# A minibinder against the repressor LexA

The target was the repressor LexA from a Chlamydiia bacterium.

Target sequence: MHGLTQKQRTLLDFIKQCDAMPSYRTIQRKFAYASVSTVAGHIAALKKKGYLPLPKTEDGACSVPIIGVFAEGKPLELNVRSTSVVWTAKRRETLYALHVQSAQEHILEGDILVIATSTEPCDQMLCLVEIDGNAHLRRTALEGPYIRLVALSGEEQIVAKDDIIIRAHILEIIRRL

Starting binder: MLRIVAIIENERERRTVIFTVPDEDGEGFSQERIEYYEDLNLEIIPNLYAGYSVLEFTSEVLN

The two are predicted to dock like this:
């Protein structure tokens, strides 16, 4: 088990023996970890190194959870609902979805944004960005110590790299009529 | 309602992230359901808030 700590290797072996993925609280209690966030860190490391999820014999349907509400110029509202999912083509990236409350131009209230988390600028895709705690949709391009932002309206803005956080790339916009 | 509160930090700031889960079917929140949503949020946070560490993570059922 290349690159794993002893604790991570022990955890992986335990997971392999379970019929289904145990909850992080179950893992915390089983191994006496101080916090559930420590368990989450170990699980993230296993996923990053390719040990999780465990291999399956079948590609399942790709459902993407709606984890919140996007409104241009307002903080991202996070609400996780198990019954609010959207189906999309299977991808290797971990995907989430946002319900649109308000946006610009061709993106309407009721639309669903399918996102892949990323911190990388991209001038070919809309990015979910955070500026002063507020969410925006912009194409982004790195320009030295600055990032050039292009809104859906075509309006341009330049911000210092430290004043913006890129949260995700928008992969799809789904509209139900 | 289930309210999940995470305190996260990176080298520049400490933030509070709040997730809510409504009781959509009126069945309430068993411990198994609470743990399901806790796990989902513990996966979402490092993906959406890259570079942050989770300092505290709590959940509470509110009426």
């Amino acid at each position: 088990m290349h690159g794993l700590t002893q604790k991570q290797r022990t955890l992986l072996d335990f997971i392999k023996q379970c019929d289904a993925m145990p909850s992080y609280r179950t893992i915390q209690r089983k191994f006496a970890y101080a916090s559930v966030s420590t368990v989450a860190g170990h699980i993230a490391a296993l996923k990053k190194k390719g040990y999780l999820p465990l291999p399956k014999t079948e590609d399942g349907a790709c459902s993407v959870p709606i984890i919140g509400v996007f409104a241009e110029g307002k903080p991202l509202e996070l609400n996780v609902r198990s019954t609010s999912v959207v189906w999309t083509a299977k991808r290797r990236e971990t995907l989430y979805a946002l319900h649109v409350q308000s946006a610009q131009e061709h993106i309407l209230e009721g639309d669903i944004l399918v996102i892949a988390t990323s911190t990388e600028p991209c001038d070919q895709m809309l990015c979910l960005v955070e500026i002063d705690g507020n969410a925006h949709l912009r194409r982004t391009a790195l320009e030295g110590p600055y990032i050039r932002l292009v809104a859906l309206s075509g309006e341009e803005q330049i911000v210092a790299k430290d004043d913006i956080i890129i949260r995700a790339h928008i992969l799809e916009i789904i509209r139900r009529l | 309602m289930l309210r999940i509160v995470a305190i996260i930090e990176n080298e520049r700031e400490r933030r509070t992230v709040i997730f809510t889960v409504p009781d959509e079917d009126g069945e309430g929140f068993s411990q198994e359901r609470i743990e399901y949503y806790e796990d989902l949020n513990l996966e979402i946070i490092p993906n959406l808030y890259a570079g942050y560490s989770v300092l505290e993570f709590t959940s509470e059922v509110l009426n």

All structures and binding outcomes described here were computed, and none was measured.

## Mutant 1

With the starting design as the baseline, N47→H/L48→F left predicted affinity about the same. F48 reached target I67, L76 and L78, but H47 lacked the asparagine's hydrogen bond to target Y96, and binder R15 lost its salt bridge with target E130. Added hydrophobic contact may have offset the polar losses. Neither edit was kept.

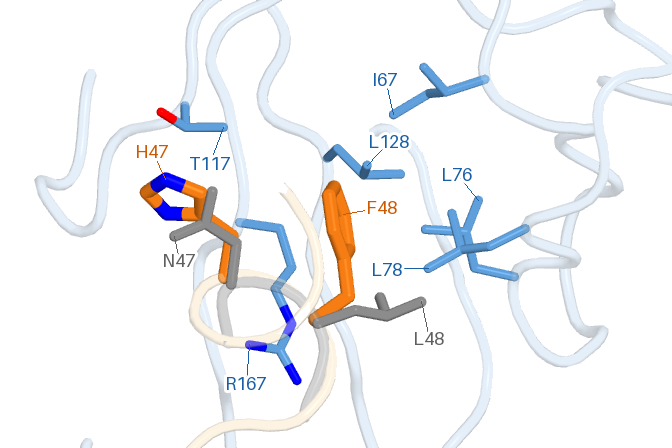
N47→H/L48→F near target I67, L76, L78, T117 and R167, with old side chains gray, new ones orange and target residues blue. The close-ups each come from a single predicted structure, whose polar contacts are dashed; the text goes by what most predictions agree on, which may be fewer bonds.

## Mutant 2

The binder was modified through P46→R, and its predicted affinity rose. Neither residue made steady contact with the target in this comparison. Position 46 lies in the binder's helix, where proline cannot donate a backbone hydrogen bond, so arginine may have steadied the helix. This became the best design so far.

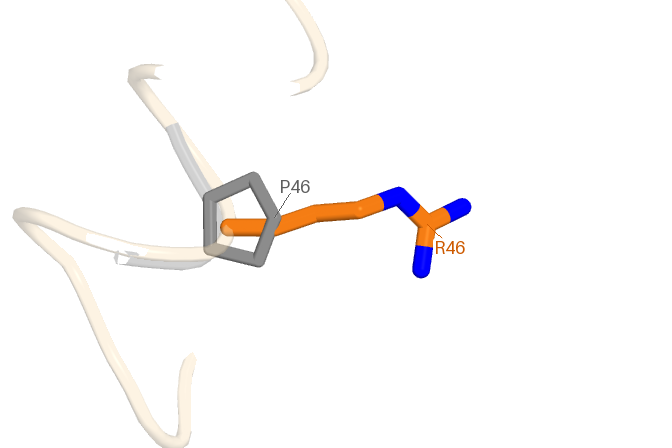
P46→R, with no target residue close enough to be drawn.

## Mutant 3

With F29→W/L40→F in place, the binder was predicted to outbind the best design so far. On the helix, L40 had only grazed target V80, whereas F40 lay against both V80 and P65, a nonpolar surface suited to a ring. Loop position 29 had no steady target contact either way. The edits were not separated, and both were carried forward.

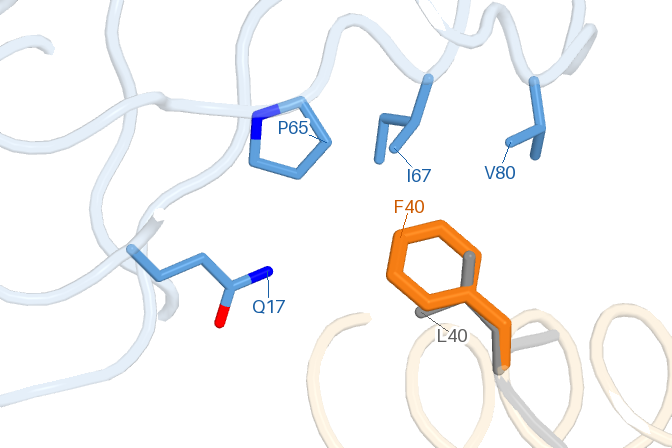
L40→F beside target Q17, P65, I67 and V80.

## Mutant 4

Carrying R12→I/E35→S/Y36→V, the binder formed a weaker predicted interaction than the best design so far. Isoleucine could not replace the salt bridge and hydrogen bond from binder R12 to target D162. The pose shifted, and position 36 traded target T10 and D13 for Y51, while position 35 made no steady contact in either model. The lost charge pair was one plausible cause, and all three edits were dropped.

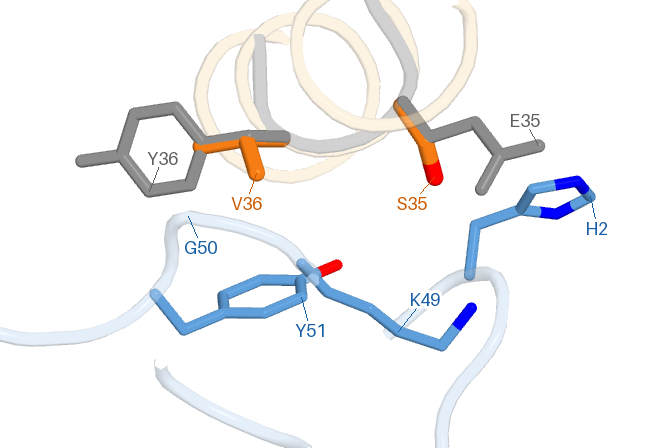
E35→S/Y36→V near target H2, K49, G50 and Y51.

## Mutant 5

Against the best design so far, N41→R/E43→F/I44→V lowered predicted affinity sharply, leaving no reliable model of the complex. Binder I44 had rested against target I67 and Y96, while N41 and E43 had lightly brushed target V80 and Y96, respectively. Shortening a hydrophobic contact while enlarging two neighbors may have spoiled the helix's fit. The edits were discarded.

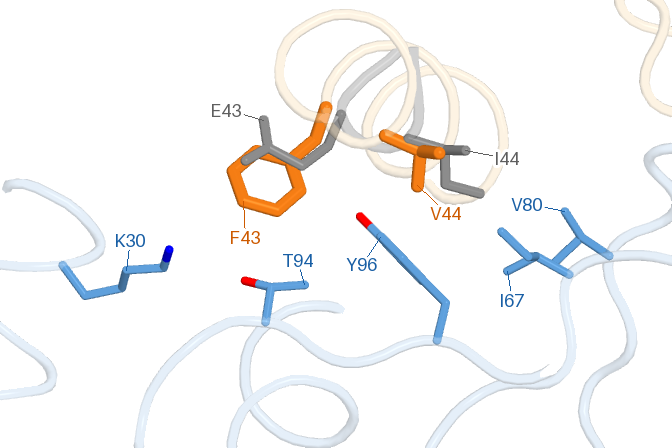
E43→F/I44→V laid onto the earlier pose, near target I67, V80, T94 and Y96.

## Mutant 6

The edits R14→K/F19→Q/D25→K were introduced, and predicted affinity rose. On the binder's second strand, Q19 lay against target L78 as the phenylalanine had, and positions 14 and 25 stayed free of steady target contacts. Binder Y37 lost touch with target V80. The contacts did not explain the gain, but all three edits went forward.

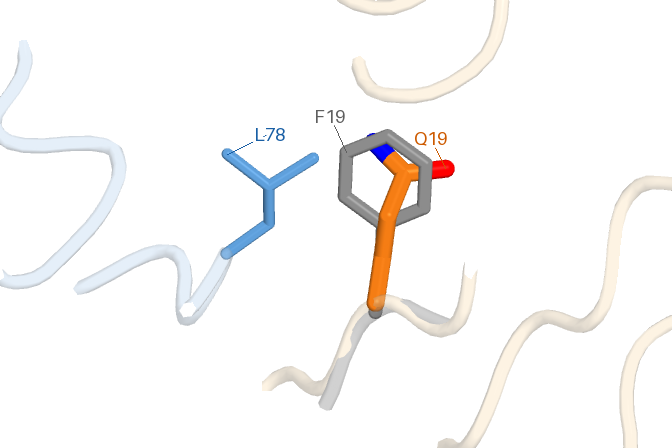
F19→Q beside target L78.

## Mutant 7

With N41→M/R46→P in place, the binder was predicted to fall far short of the best design so far, and no dependable pose emerged. Binder R46 had by then settled against target A40, and N41 skimmed target V80. Restoring proline probably strained the helix, but the starting design had accommodated it, so the longer side chain at 41 was also suspect. Neither edit was retained.

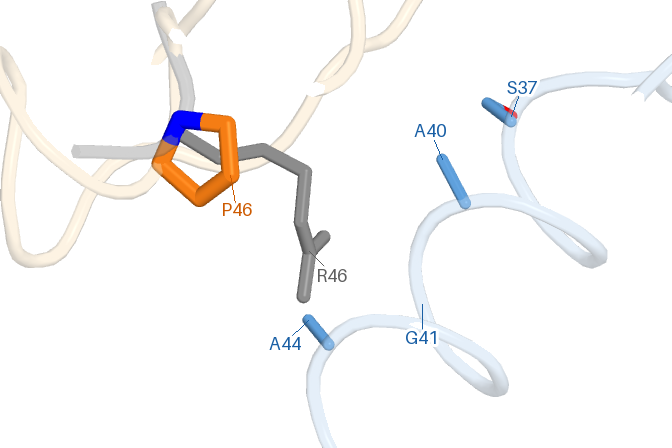
R46→P facing target S37, A40, G41 and A44.

## Mutant 8

Carrying S30→G, the binder formed a predicted interaction that roughly matched that of the best design so far. Neither side of the comparison showed a steady target contact at this loop position, so removing the serine side chain apparently cost little. The edit was not adopted.

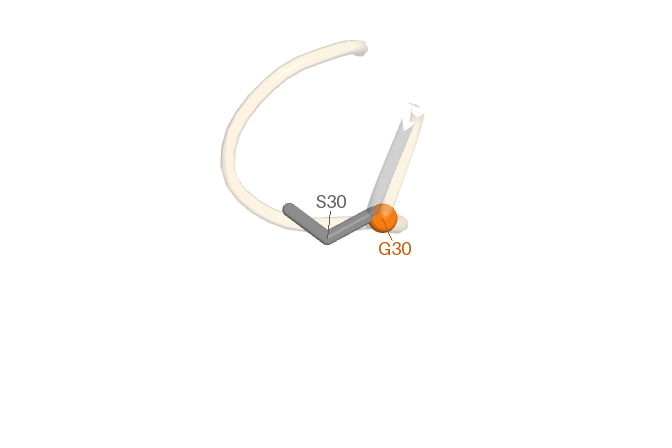
S30→G, with no target residue within drawing range.

## Mutant 9

Relative to the best design so far, E24→L greatly lowered predicted affinity. From a binder loop, E24 had formed a salt bridge with target R81 and hydrogen bonds with target S82, including its backbone. Leucine, lacking charge and side-chain acceptors, made no steady contact. The binder R12 salt bridge to target D162 and the binder T20 hydrogen bond to target N79 also vanished. This lone edit suggested that the carboxylate anchored more than its own loop, and E24 stayed.

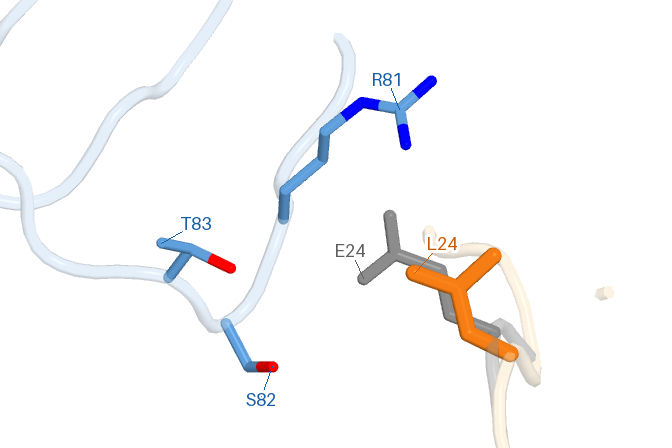
E24→L beside target R81, S82 and T83.

## Mutant 10

The binder was altered by V5→T, and its predicted affinity held steady. Position 5, on the first strand, made no steady target contact, and threonine preserved valine's branched, strand-friendly shape. Binder L48 shifted its packing from target T117 to R167 without evident consequence. The edit was set aside.

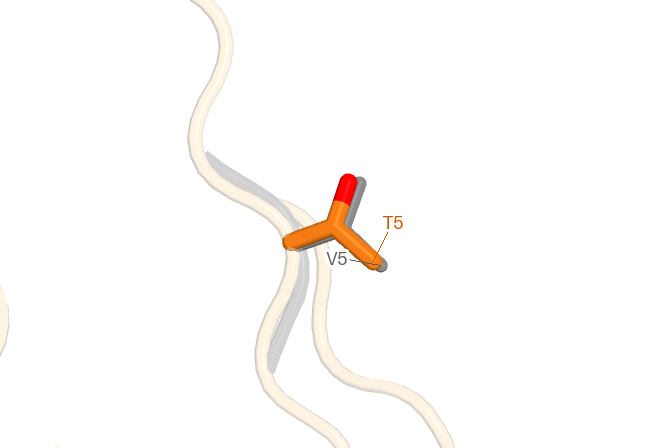
V5→T, with no target residue near enough to show.

## Mutant 11

With S30→G/N41→G in place, the binder was predicted to outbind the best design so far. G41 gave up the asparagine's slight contact with target V80, while binder Y37 regained its contact there. Because S30→G alone had been neutral, N41→G was the likelier source of the gain. Removing a side chain may have let the helix settle against V80, consistent with the poor showing of both mutants bearing long residues at 41. Both glycines were kept.

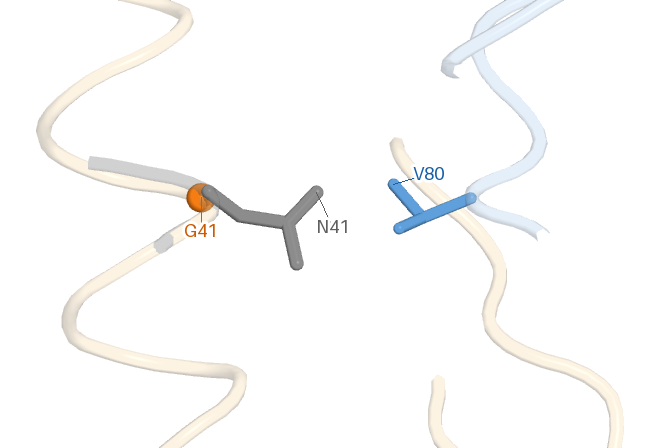
N41→G beside target V80.

## Mutant 12

Carrying D39→V/N47→S/L48→Y, the binder formed a far weaker predicted interaction than the best design so far and could not be placed reliably. Binder D39 had nestled against target S23 and Y24, hydrogen bonding to the Y24 backbone, which a valine side chain cannot do. Binder N47 had hydrogen bonded to target Y96, and L48 had met target R167. Both ends of the helix's contact face changed together, so no single cause could be assigned. The edits were dropped.

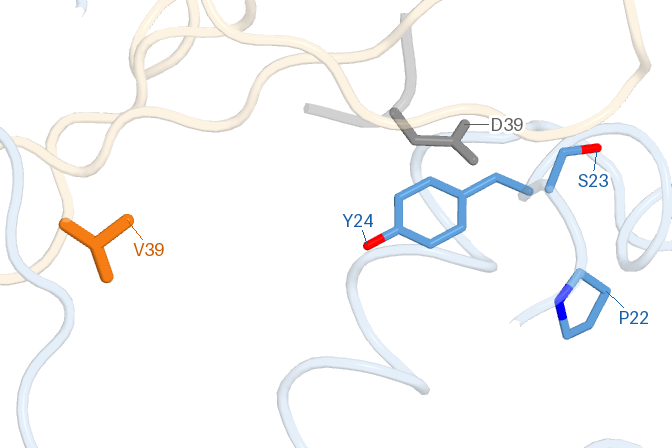
D39→V laid onto the earlier pose, near target P22, S23 and Y24.

## Mutant 13

With the best design so far as the baseline, V21→Q/D39→A/E43→Y lowered predicted affinity steeply and gave no trustworthy pose. Binder V21 had supplied a nonpolar contact with target V80, and both D39 and E43 had hydrogen bonded to target Y24. Removing both carboxylates while making position 21 polar plausibly loosened helix and strand together. None of these edits was kept.

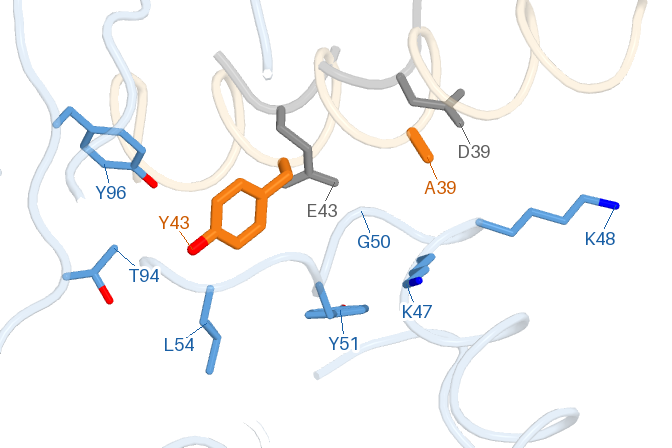
D39→A/E43→Y, with target K47, K48, Y51, T94 and Y96 among the residues drawn.

## Mutant 14

The binder received E38→T/D39→W/L42→F/Y49→A, and its predicted affinity fell heavily, with no convincing bound arrangement. Binder E38 had paired with target R25, L42 had touched target Y24, V36 and A40, and Y49 had leaned on target R167. D39 had again supplied its bond to the target Y24 backbone. Every replacement of D39 had now fared badly, although always alongside other edits. This set was discarded too.

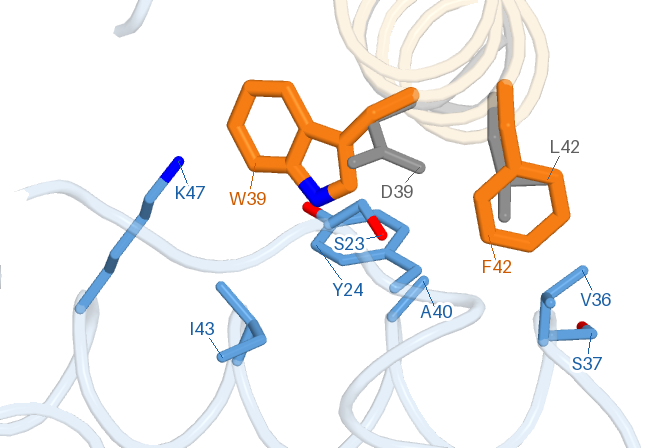
D39→W/L42→F laid onto the earlier pose, near target S23, Y24, V36, S37 and A40.

## Mutant 15

With Q19→N/V21→A/R46→E in place, the binder was predicted to underperform the best design so far by a wide margin. N19 still reached target L78, but A21 scarcely met target V80. Position 46 moved its contact from target A40 to A44, and binder E43 lost its hold on target Y24. Thinner strand packing or the charge reversal could have been responsible. The edits were not carried forward.

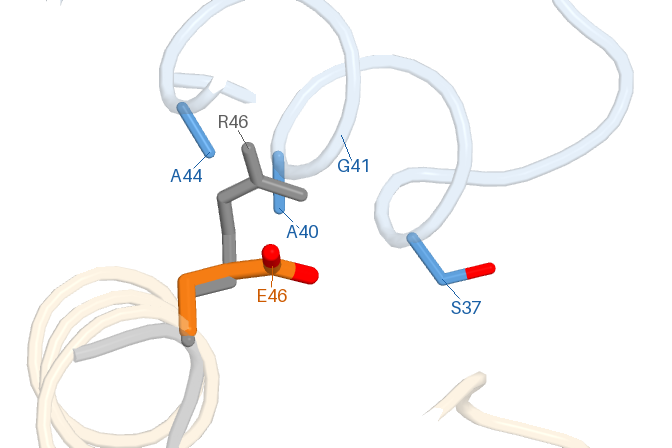
R46→E facing target S37, A40, G41 and A44.

## Mutant 16

Carrying E11→D/Q19→L/F40→L/L42→W, the binder formed a stronger predicted interaction than the best design so far. L19 touched target V80 as well as L78, a good match of aliphatic side chains. W42 retained target Y24, V36 and A40 and extended to S37. In contrast, L40 gave up target P65 and I67 and only grazed V80.

Binder E43 switched from target Y24 to Y96, and position 11 made no steady contact. Broader packing at 19 and 42 may have outweighed the loss at 40, though no edit was isolated. All four were kept.

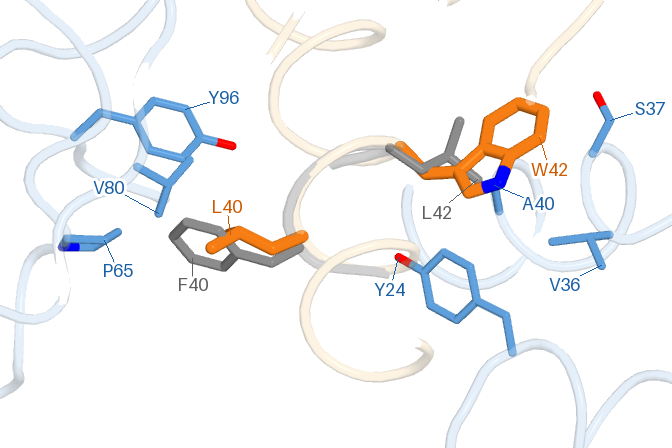
F40→L/L42→W among target Y24, V36, S37, A40, P65, V80 and Y96.

## What the predictions favored

Mutant 16 was the best design overall, with a confidently modelled interface and far better predicted binding than the start. It carried E11→D/R14→K/F19→L/D25→K/F29→W/S30→G/N41→G/L42→W/P46→R.

Final binder: MLRIVAIIENDREKRTVILTVPDEKGEGWGQERIEYYEDLGWEIIRNLYAGYSVLEFTSEVLN

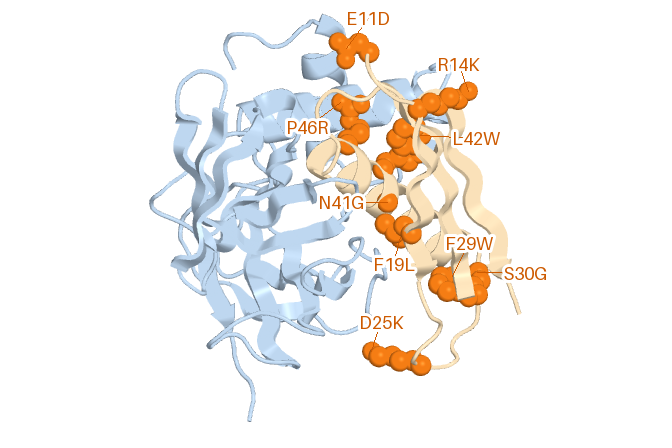
The final complex, with the target pale blue, the binder pale orange and side chains that differ from the start as orange spheres.

The predictions favored a binder strand running along target L78 to V80, with backbone hydrogen bonds from binder T20 and nonpolar side chains at 19 and 21, although glutamine was tolerated at 19. On the binder's helix, they favored a large hydrophobic residue at 42 against target Y24, V36 and A40, and isoleucine at 44 against target I67 and Y96. Glycine suited position 41 and arginine suited 46, while both leucine and phenylalanine served at 40.

Polar partners surrounded this packing. The clearest case was the acid at binder 24, which engaged target R81 and S82. With less direct evidence, the predictions also favored keeping binder D39 for the target Y24 backbone, binder E38 and E43 for target R25 and K47, binder N47 for target Y96, and binder R12 for target D162.

The changes to avoid were a nonpolar residue at binder 24 and proline at 46. Judging only from combined edits, the predictions also weighed against replacing D39, placing long side chains at 41, or shrinking the hydrophobic contacts at 21 and 44.